# Reading a minibinder interface on a DOMON domain protein

The starting design is a minibinder of 64 residues in three helices, set against a DOMON domain-containing protein from Beta vulgaris subsp. vulgaris. All structures and binding outcomes here come from computation, not measurement.

Target sequence: MNEEAKESSVCKDMANGDRASVVIDQGLDNSEESSVNINMLMGTLINSSLGSINILSRHIWSESVVGDFPYIMSTMGAFSLVDPIIGGFKAGVAYVGRNHAGVQCGWLIAFANNSLGAVVYADCGPLSRFNIINWAQIEANLNQASYIAYVSDPMTGTSVYATVSGDASSGSVLTATFNG

Starting binder: KRKTRKESIYNAFKMFVRQWMIYIKVGAKEAIREMLRNYRYVIKALKITPKEREEALKKIKKEM

The two are predicted to dock like this:
């Protein structure tokens, strides 16, 4: 298989991916004149912990955001969030698993996507650190965040390295690695 | 400057194609499965019609 054949196959799969549901769309109240801002963030999550990690908590500040996070990942997960109404959004997700010593730990990222750019926040440590996640404080921390985040916890040997690029108008791409 | 619906759909689909190809290249089957699920959410949320999909993908294929 060459690269051109793979690209053609992806486009074909995308064209056919929703074939069965085409029958029902009566989207009558669609203003053909309405401007639609598709503010999308796509993320890749890389799990470098001992085993699989499972979703612990998620928070999406805007009710109009559509999408979801992987519930479990062994090595790598992907997600996308889209906001068809608002010109930017904030969201966060935390995972639970074990570090390489077998200790229960947590990893968290949060991010914001607006017209000026995108930022990312990270945290990690023993699972008890995530018993109560202060999403309001994390939201405030995003106001001081940059396009890159690296945090580590010496007690558990966990770390998170995350980057995000783009903005609300062009779309954003995030990558985060959970080490442990 | 506001984007037209056509431009917005094109941009979103371009992001999907790019990420999808990366996951295929590295053999990340978990990520591909998640990507397909998220693609369906976007189609539903934005009420993207089969015609709009076809037009966006045709344009992307030309640029590849």
């Amino acid at each position: 298989m060459n690269e051109e054949a793979k690209e053609s196959s992806v486009c074909k799969d995308m064209a056919n991916g929703d074939r069965a549901s085409v029958v029902i769309d009566q989207g009558l109240d669609n203003s053909e004149e309405s401007s639609v801002n598709i503010n999308m963030l796509m993320g890749t999550l890389i799990n470098s912990s001992l085993g699989s990690i499972n979703i612990l908590s998620r928070h999406i500040w805007s009710e109009s955001v559509v999408g979801d996070f992987p519930y479990i990942m062994s090595t790598m997960g992907a997600f996308s969030l889209v906001d068809p109404i608002i010109g930017g959004f904030k969201a966060g997700v935390a995972y639970v698993g074990r570090n390489h010593a077998g200790v229960q730990c947590g990893w968290l990222i949060a991010f914001a996507n607006n017209s000026l750019g995108a930022v990312v926040y990270a945290d990690c440590g023993p699972l008890s650190r995530f018993n109560i996640i202060n999403w309001a404080q994390i939201e405030a921390n995003l106001n001081q965040a940059s396009y890159i985040a690296y945090v580590s916890d010496p007690m558990t040997g966990t770390s998170v390295y995350a980057t995000v690029s783009g903005d609300a108008s062009s779309g954003s791409v995030l990558t985060a690695t959970f080490n442990g | 400057k506001r984007k037209t619906r056509k431009e917005s759909i094109y941009n979103a689909f371009k992001m999907f194609v790019r990420q999808w190809m990366i996951y295929i290249k590295v053999g990340a089957k978990e990520a591909i499965r998640e990507m397909l699920r998220n693609y369906r959410y976007v189609i539903k949320a934005l009420k993207i019609t089969p015609k709009e999909r076809e037009e966006a993908l045709k344009k992307i294929k030309k640029e590849m």

Binder helix 1 lies across the target's strand residues Met40, Met42 and Thr44 and its helical Val10 and Met14. Helix 2 runs along the target from Ser74 to Pro84, while helix 3 touches Met14 and Ala15. Each trial alters the working design, the best so far, and is compared with it.

## Trial 1: A31E

With A31E, the modelled interface deteriorates sharply. Ala31, in binder helix 2, rests against the target's Met76, whereas the glutamate variant cannot be placed reliably. A larger, charged side chain probably fits badly against this nonpolar neighbor. Alanine stays.

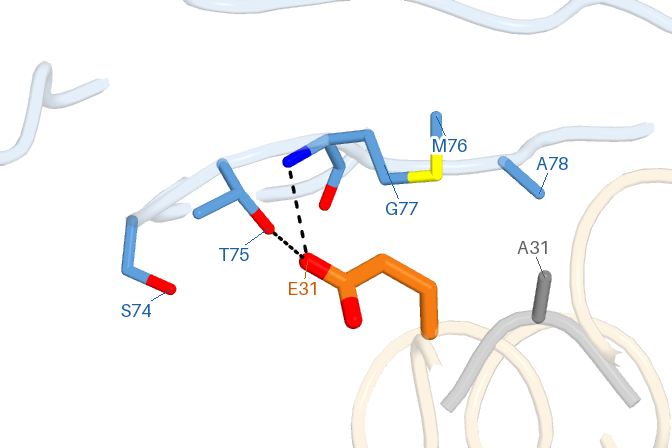
A31E near target Met76, Gly77 and Ala78, with the old side chain gray, the new one orange and target residues blue. The close-ups each come from a single predicted structure, whose polar contacts are dashed; the text counts only contacts that most of the models share.

## Trial 2: E30I

E30I is a far poorer predicted binder. Glu30, in binder helix 2, hydrogen-bonds to the target's backbone from Ser74 to Met76 and to the Ser74 and Thr75 side chains. Isoleucine's side chain cannot make such bonds, which may explain why no dependable binding arrangement emerges. Glutamate is retained.

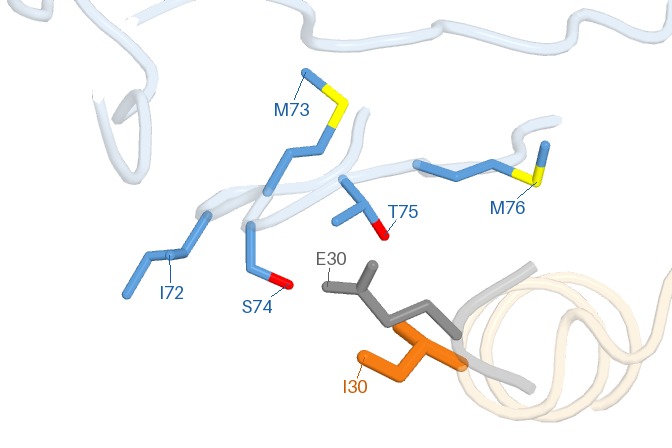
E30I beside target Met73, Ser74, Thr75 and Met76.

## Trial 3: A28R

A28R is predicted to weaken binding greatly. Ala28, in the binder loop between helices 1 and 2, only grazes target Met76. Arginine leaves the binder's placement uncertain, perhaps because this turn cannot accommodate its bulk or charge. The change is dropped.

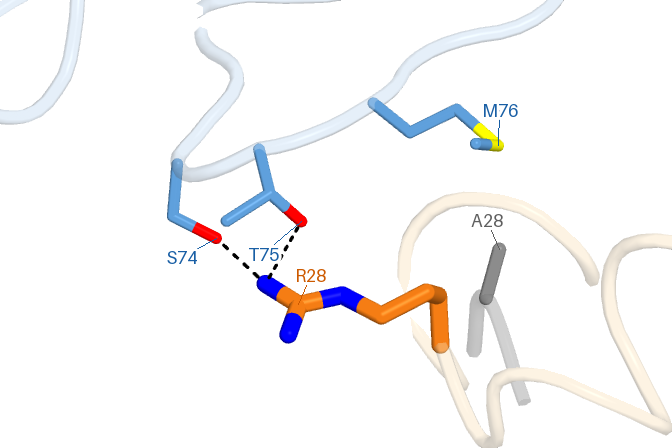
A28R near target Ser74, Thr75 and Met76.

## Trial 4: K3E

K3E makes a much poorer predicted binder. Lys3, in the binder's opening loop, lies against target Ser169 and hydrogen-bonds to its backbone. Glu3 instead makes backbone-mediated bonds with target Ser35 and Val36, and binder Arg53 gains a salt bridge to target Asp18. These gains apparently cannot offset the charge reversal and the loss of Ser169, so lysine remains.

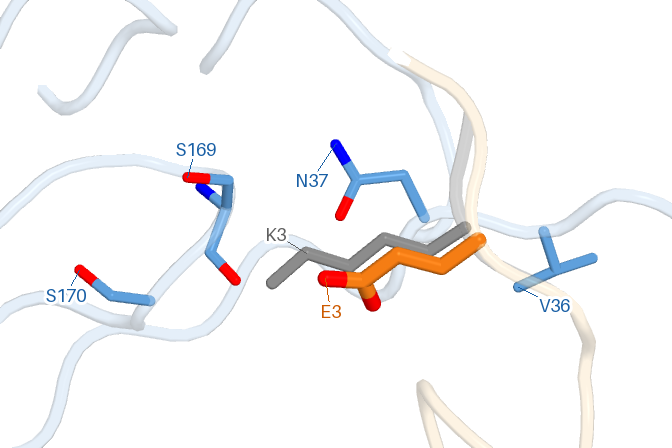
K3E among target Val36, Asn37, Ser169 and Ser170.

## Trial 5: F13P

F13P leaves predicted binding about the same. Phe13, in binder helix 1, touches target Met14, while proline has no lasting contact. Binder Lys3 also loses Ser169, but binder Val42 and Leu46 gain packing on target Met40 and Val82. Those gains may compensate, though the tolerance is surprising for a residue that usually disrupts helices. Phenylalanine stays.

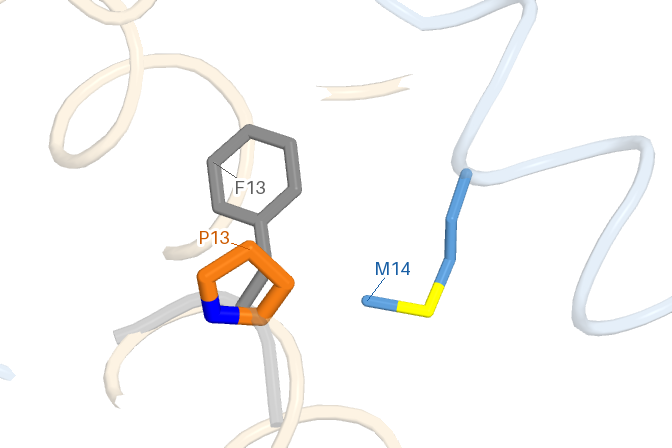
F13P next to target Met14.

## Trial 6: R2E

The modelled interface deteriorates with R2E. Arg2, in the binder's opening loop, merely brushes target Ser35, and glutamate finds no steady partner. Binder Lys3 loses its hydrogen bond to Ser169, although binder Gln19 gains one to target Thr44. Negative charge may suit this loop poorly, and the change is discarded.

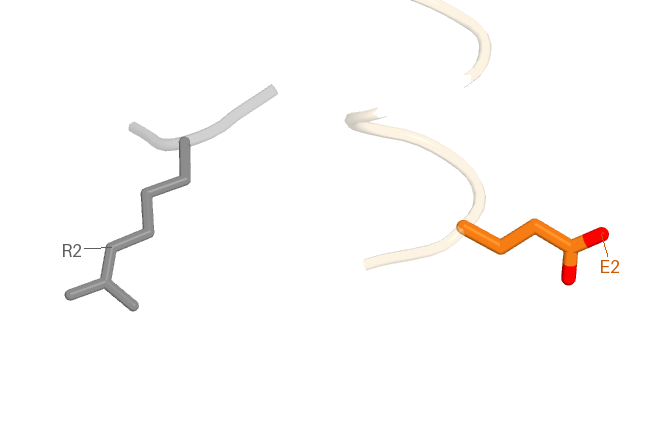
R2E with the old binder laid onto the new pose, and no target residue close enough to draw.

## Trial 7: A12I

A12I is predicted to strengthen binding. Ala12, in binder helix 1, contacts target Met40, and isoleucine reaches Ile38 as well. The larger branched side chain probably covers this hydrophobic patch more fully. Binder Lys3 and Gln19 gain hydrogen bonds to target Val36 and Thr44, while binder Glu30 loses some of its own. Ile12 joins the working design.

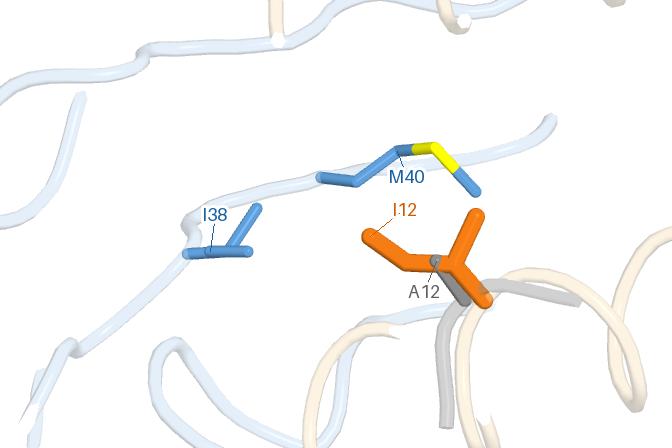
A12I against target Ile38 and Met40.

## Trial 8: R53V

R53V causes a large drop in predicted binding. In the working design, Arg53 of binder helix 3 forms a salt bridge with target Asp18. Valine has no stable target contact, the binder shifts, and its Met15 leaves target Met40. The charge pair plausibly helps position the binder, so arginine is kept.

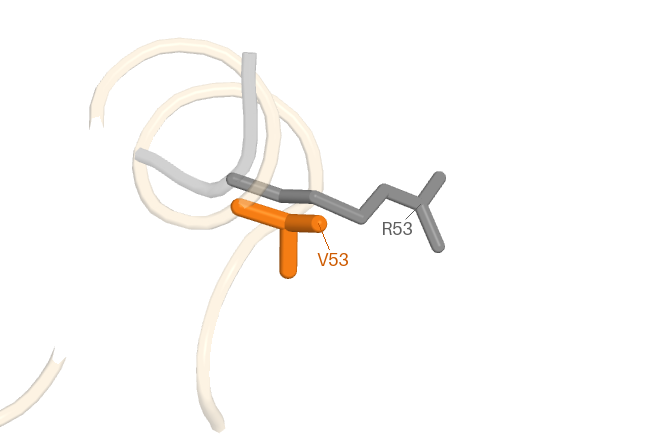
R53V with the old binder laid onto the new pose, and no target residue near enough to show.

## Trial 9: S8I

Under S8I, the modelled interface deteriorates markedly. Ser8, in binder helix 1, hydrogen-bonds to the backbone of target Val36 and sits against Ile38. Isoleucine only skims target Val36 and Ser169, and the binder moves, gaining some packing but losing that of Phe13 and Met15. This spot seems to suit a small polar residue, and serine remains.

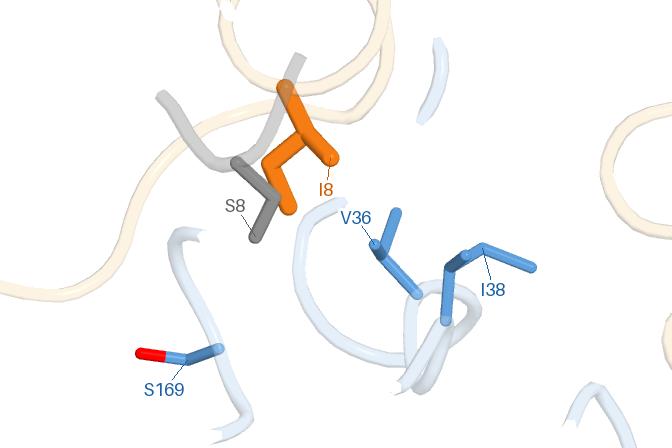
S8I near target Val36, Ile38 and Ser169.

## Trial 10: I24Y

I24Y yields a far poorer predicted binder. Ile24, in binder helix 1, leans on target Lys6, but the tyrosine variant has no trustworthy placement. The ring may be too bulky here, though there are no reliable new contacts to confirm it. Isoleucine stays.

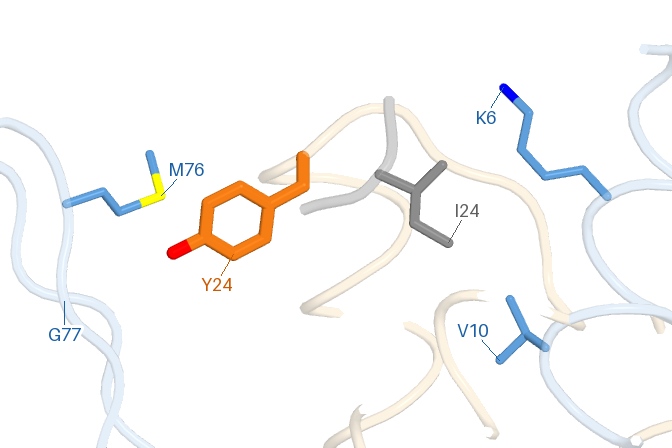
I24Y laid onto the earlier design's pose, near target Lys6, Val10, Met76 and Gly77.

## Trial 11: K3L

K3L is predicted to weaken binding. Leucine keeps the binder loop's packing on target Ser169, but Lys3's backbone-mediated bonds to Val36 and Asn37 disappear. The binder shifts, gaining contacts at Glu30 while its Phe13 and Phe16 leave target Met14. Since glutamate also fares worse, lysine's positive charge may matter here. Lys3 is retained.

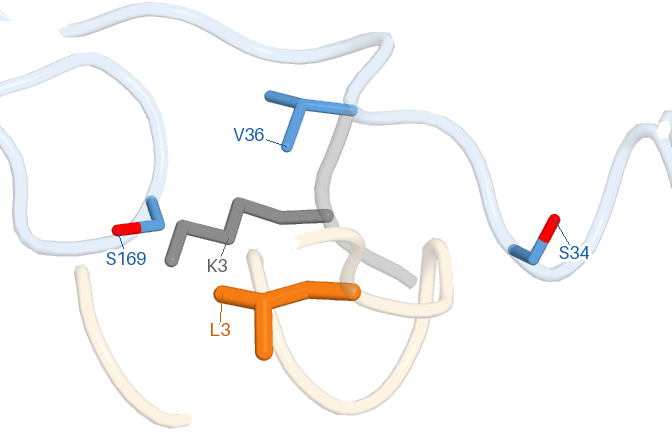
K3L beside target Ser34, Val36 and Ser169.

## Trial 12: L46F

L46F is expected to weaken binding substantially. At this position in binder helix 2, leucine and phenylalanine both meet target Ile38, Val82 and Pro84, so the contacts do not explain the result. A rigid ring may simply fit less well among them. Leucine stays.

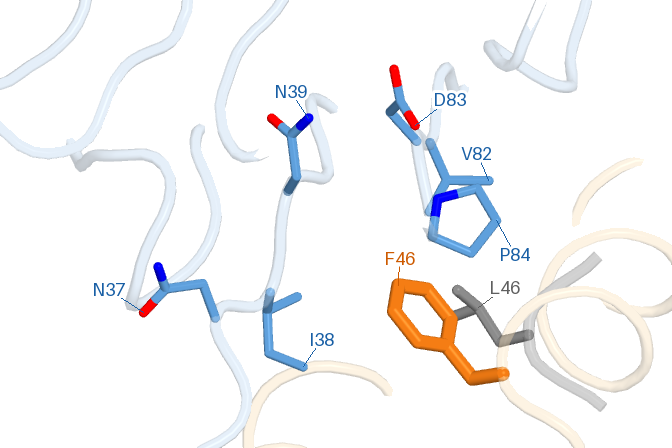
L46F against target Ile38, Val82 and Pro84.

## Trial 13: W20Y

With W20Y, the modelled interface improves. Trp20, in binder helix 1, lies on target Val10, Asp13 and Met14. Tyrosine keeps these neighbors and adds a hydrogen bond to Asp13, while binder Val17 trades target Met14 for Val10. A ring tipped with a hydroxyl appears well matched to a nonpolar surface with an acidic edge. Tyr20 is carried forward alongside Ile12.

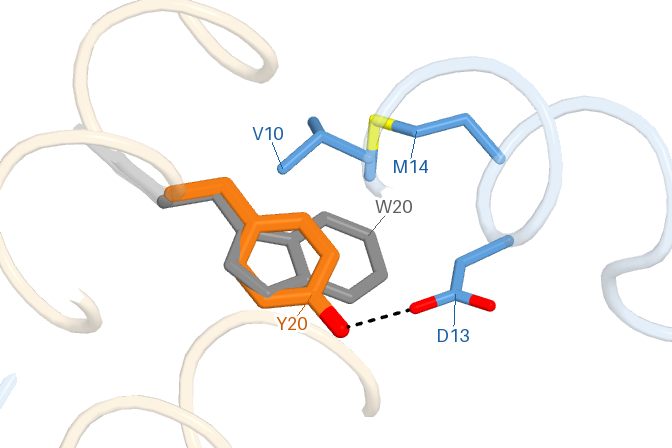
W20Y against target Val10, Asp13 and Met14.

## Trial 14: M35L

Predicted binding is essentially unchanged by M35L. In binder helix 2, either side chain makes only glancing contact with target Met14, Met42 and Ala78, and a few contacts change elsewhere. One hydrophobic residue seems to serve as well as the other. Methionine remains.

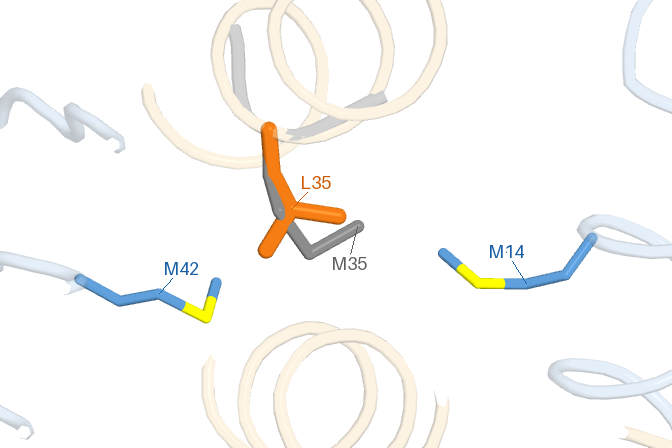
M35L near target Met14 and Met42.

## Trial 15: R2K

R2K is neither a better nor a poorer predicted binder. Arg2, in the binder's opening loop, now has no persistent target contact, and lysine just brushes target Ser35. Taken with R2E, this suggests that charge matters more here than a particular contact. Arginine stays.

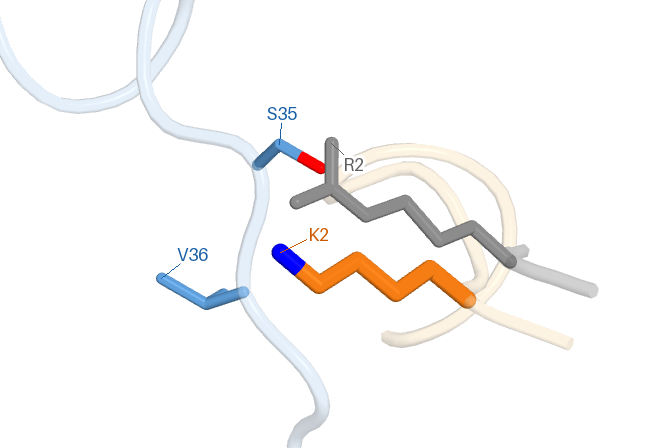
R2K near target Ser35 and Val36.

## The resulting design

The best design carries A12I+W20Y. It is a far better predicted binder than the start, and its interface is modelled with confidence.

Final binder: KRKTRKESIYNIFKMFVRQYMIYIKVGAKEAIREMLRNYRYVIKALKITPKEREEALKKIKKEM

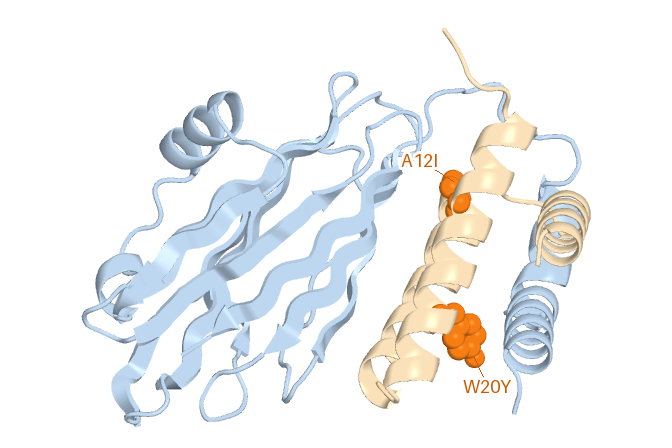
The whole final complex, with the target pale blue, the binder pale orange and side chains that differ from the start as orange spheres.

## What this target wants from a binder

The predictions favor closely fitted hydrophobic side chains over the target's Ile38, Met40, Met42 and Val82. Binder Ile12, Met15, Phe16, Val42 and Leu46 provide this cover, although only positions 12 and 46 were varied. Isoleucine is preferred to alanine at 12, and leucine to phenylalanine at 46.

Around that core, the models favor specific polar partners: binder Tyr20 for target Asp13, Glu30 for the Ser74 region, and a small serine at position 8 beside target Val36 and Ile38. Binder Gln19 and Tyr23, both untested, hydrogen-bond to target Thr44. Positive side chains are favored at binder positions 2, 3 and 53, though Arg53's salt bridge is not among the final model's contacts.

The predictions argue against large charged residues at binder positions 28 and 31, where alanines meet target Met76, and against the aromatic replacements tried at 24 and 46. They also disfavor glutamate at 2 or 3 and hydrophobic substitutes at 3, 8, 30 and 53. Positions 13 and 35 tolerate the changes tried, without predicted benefit.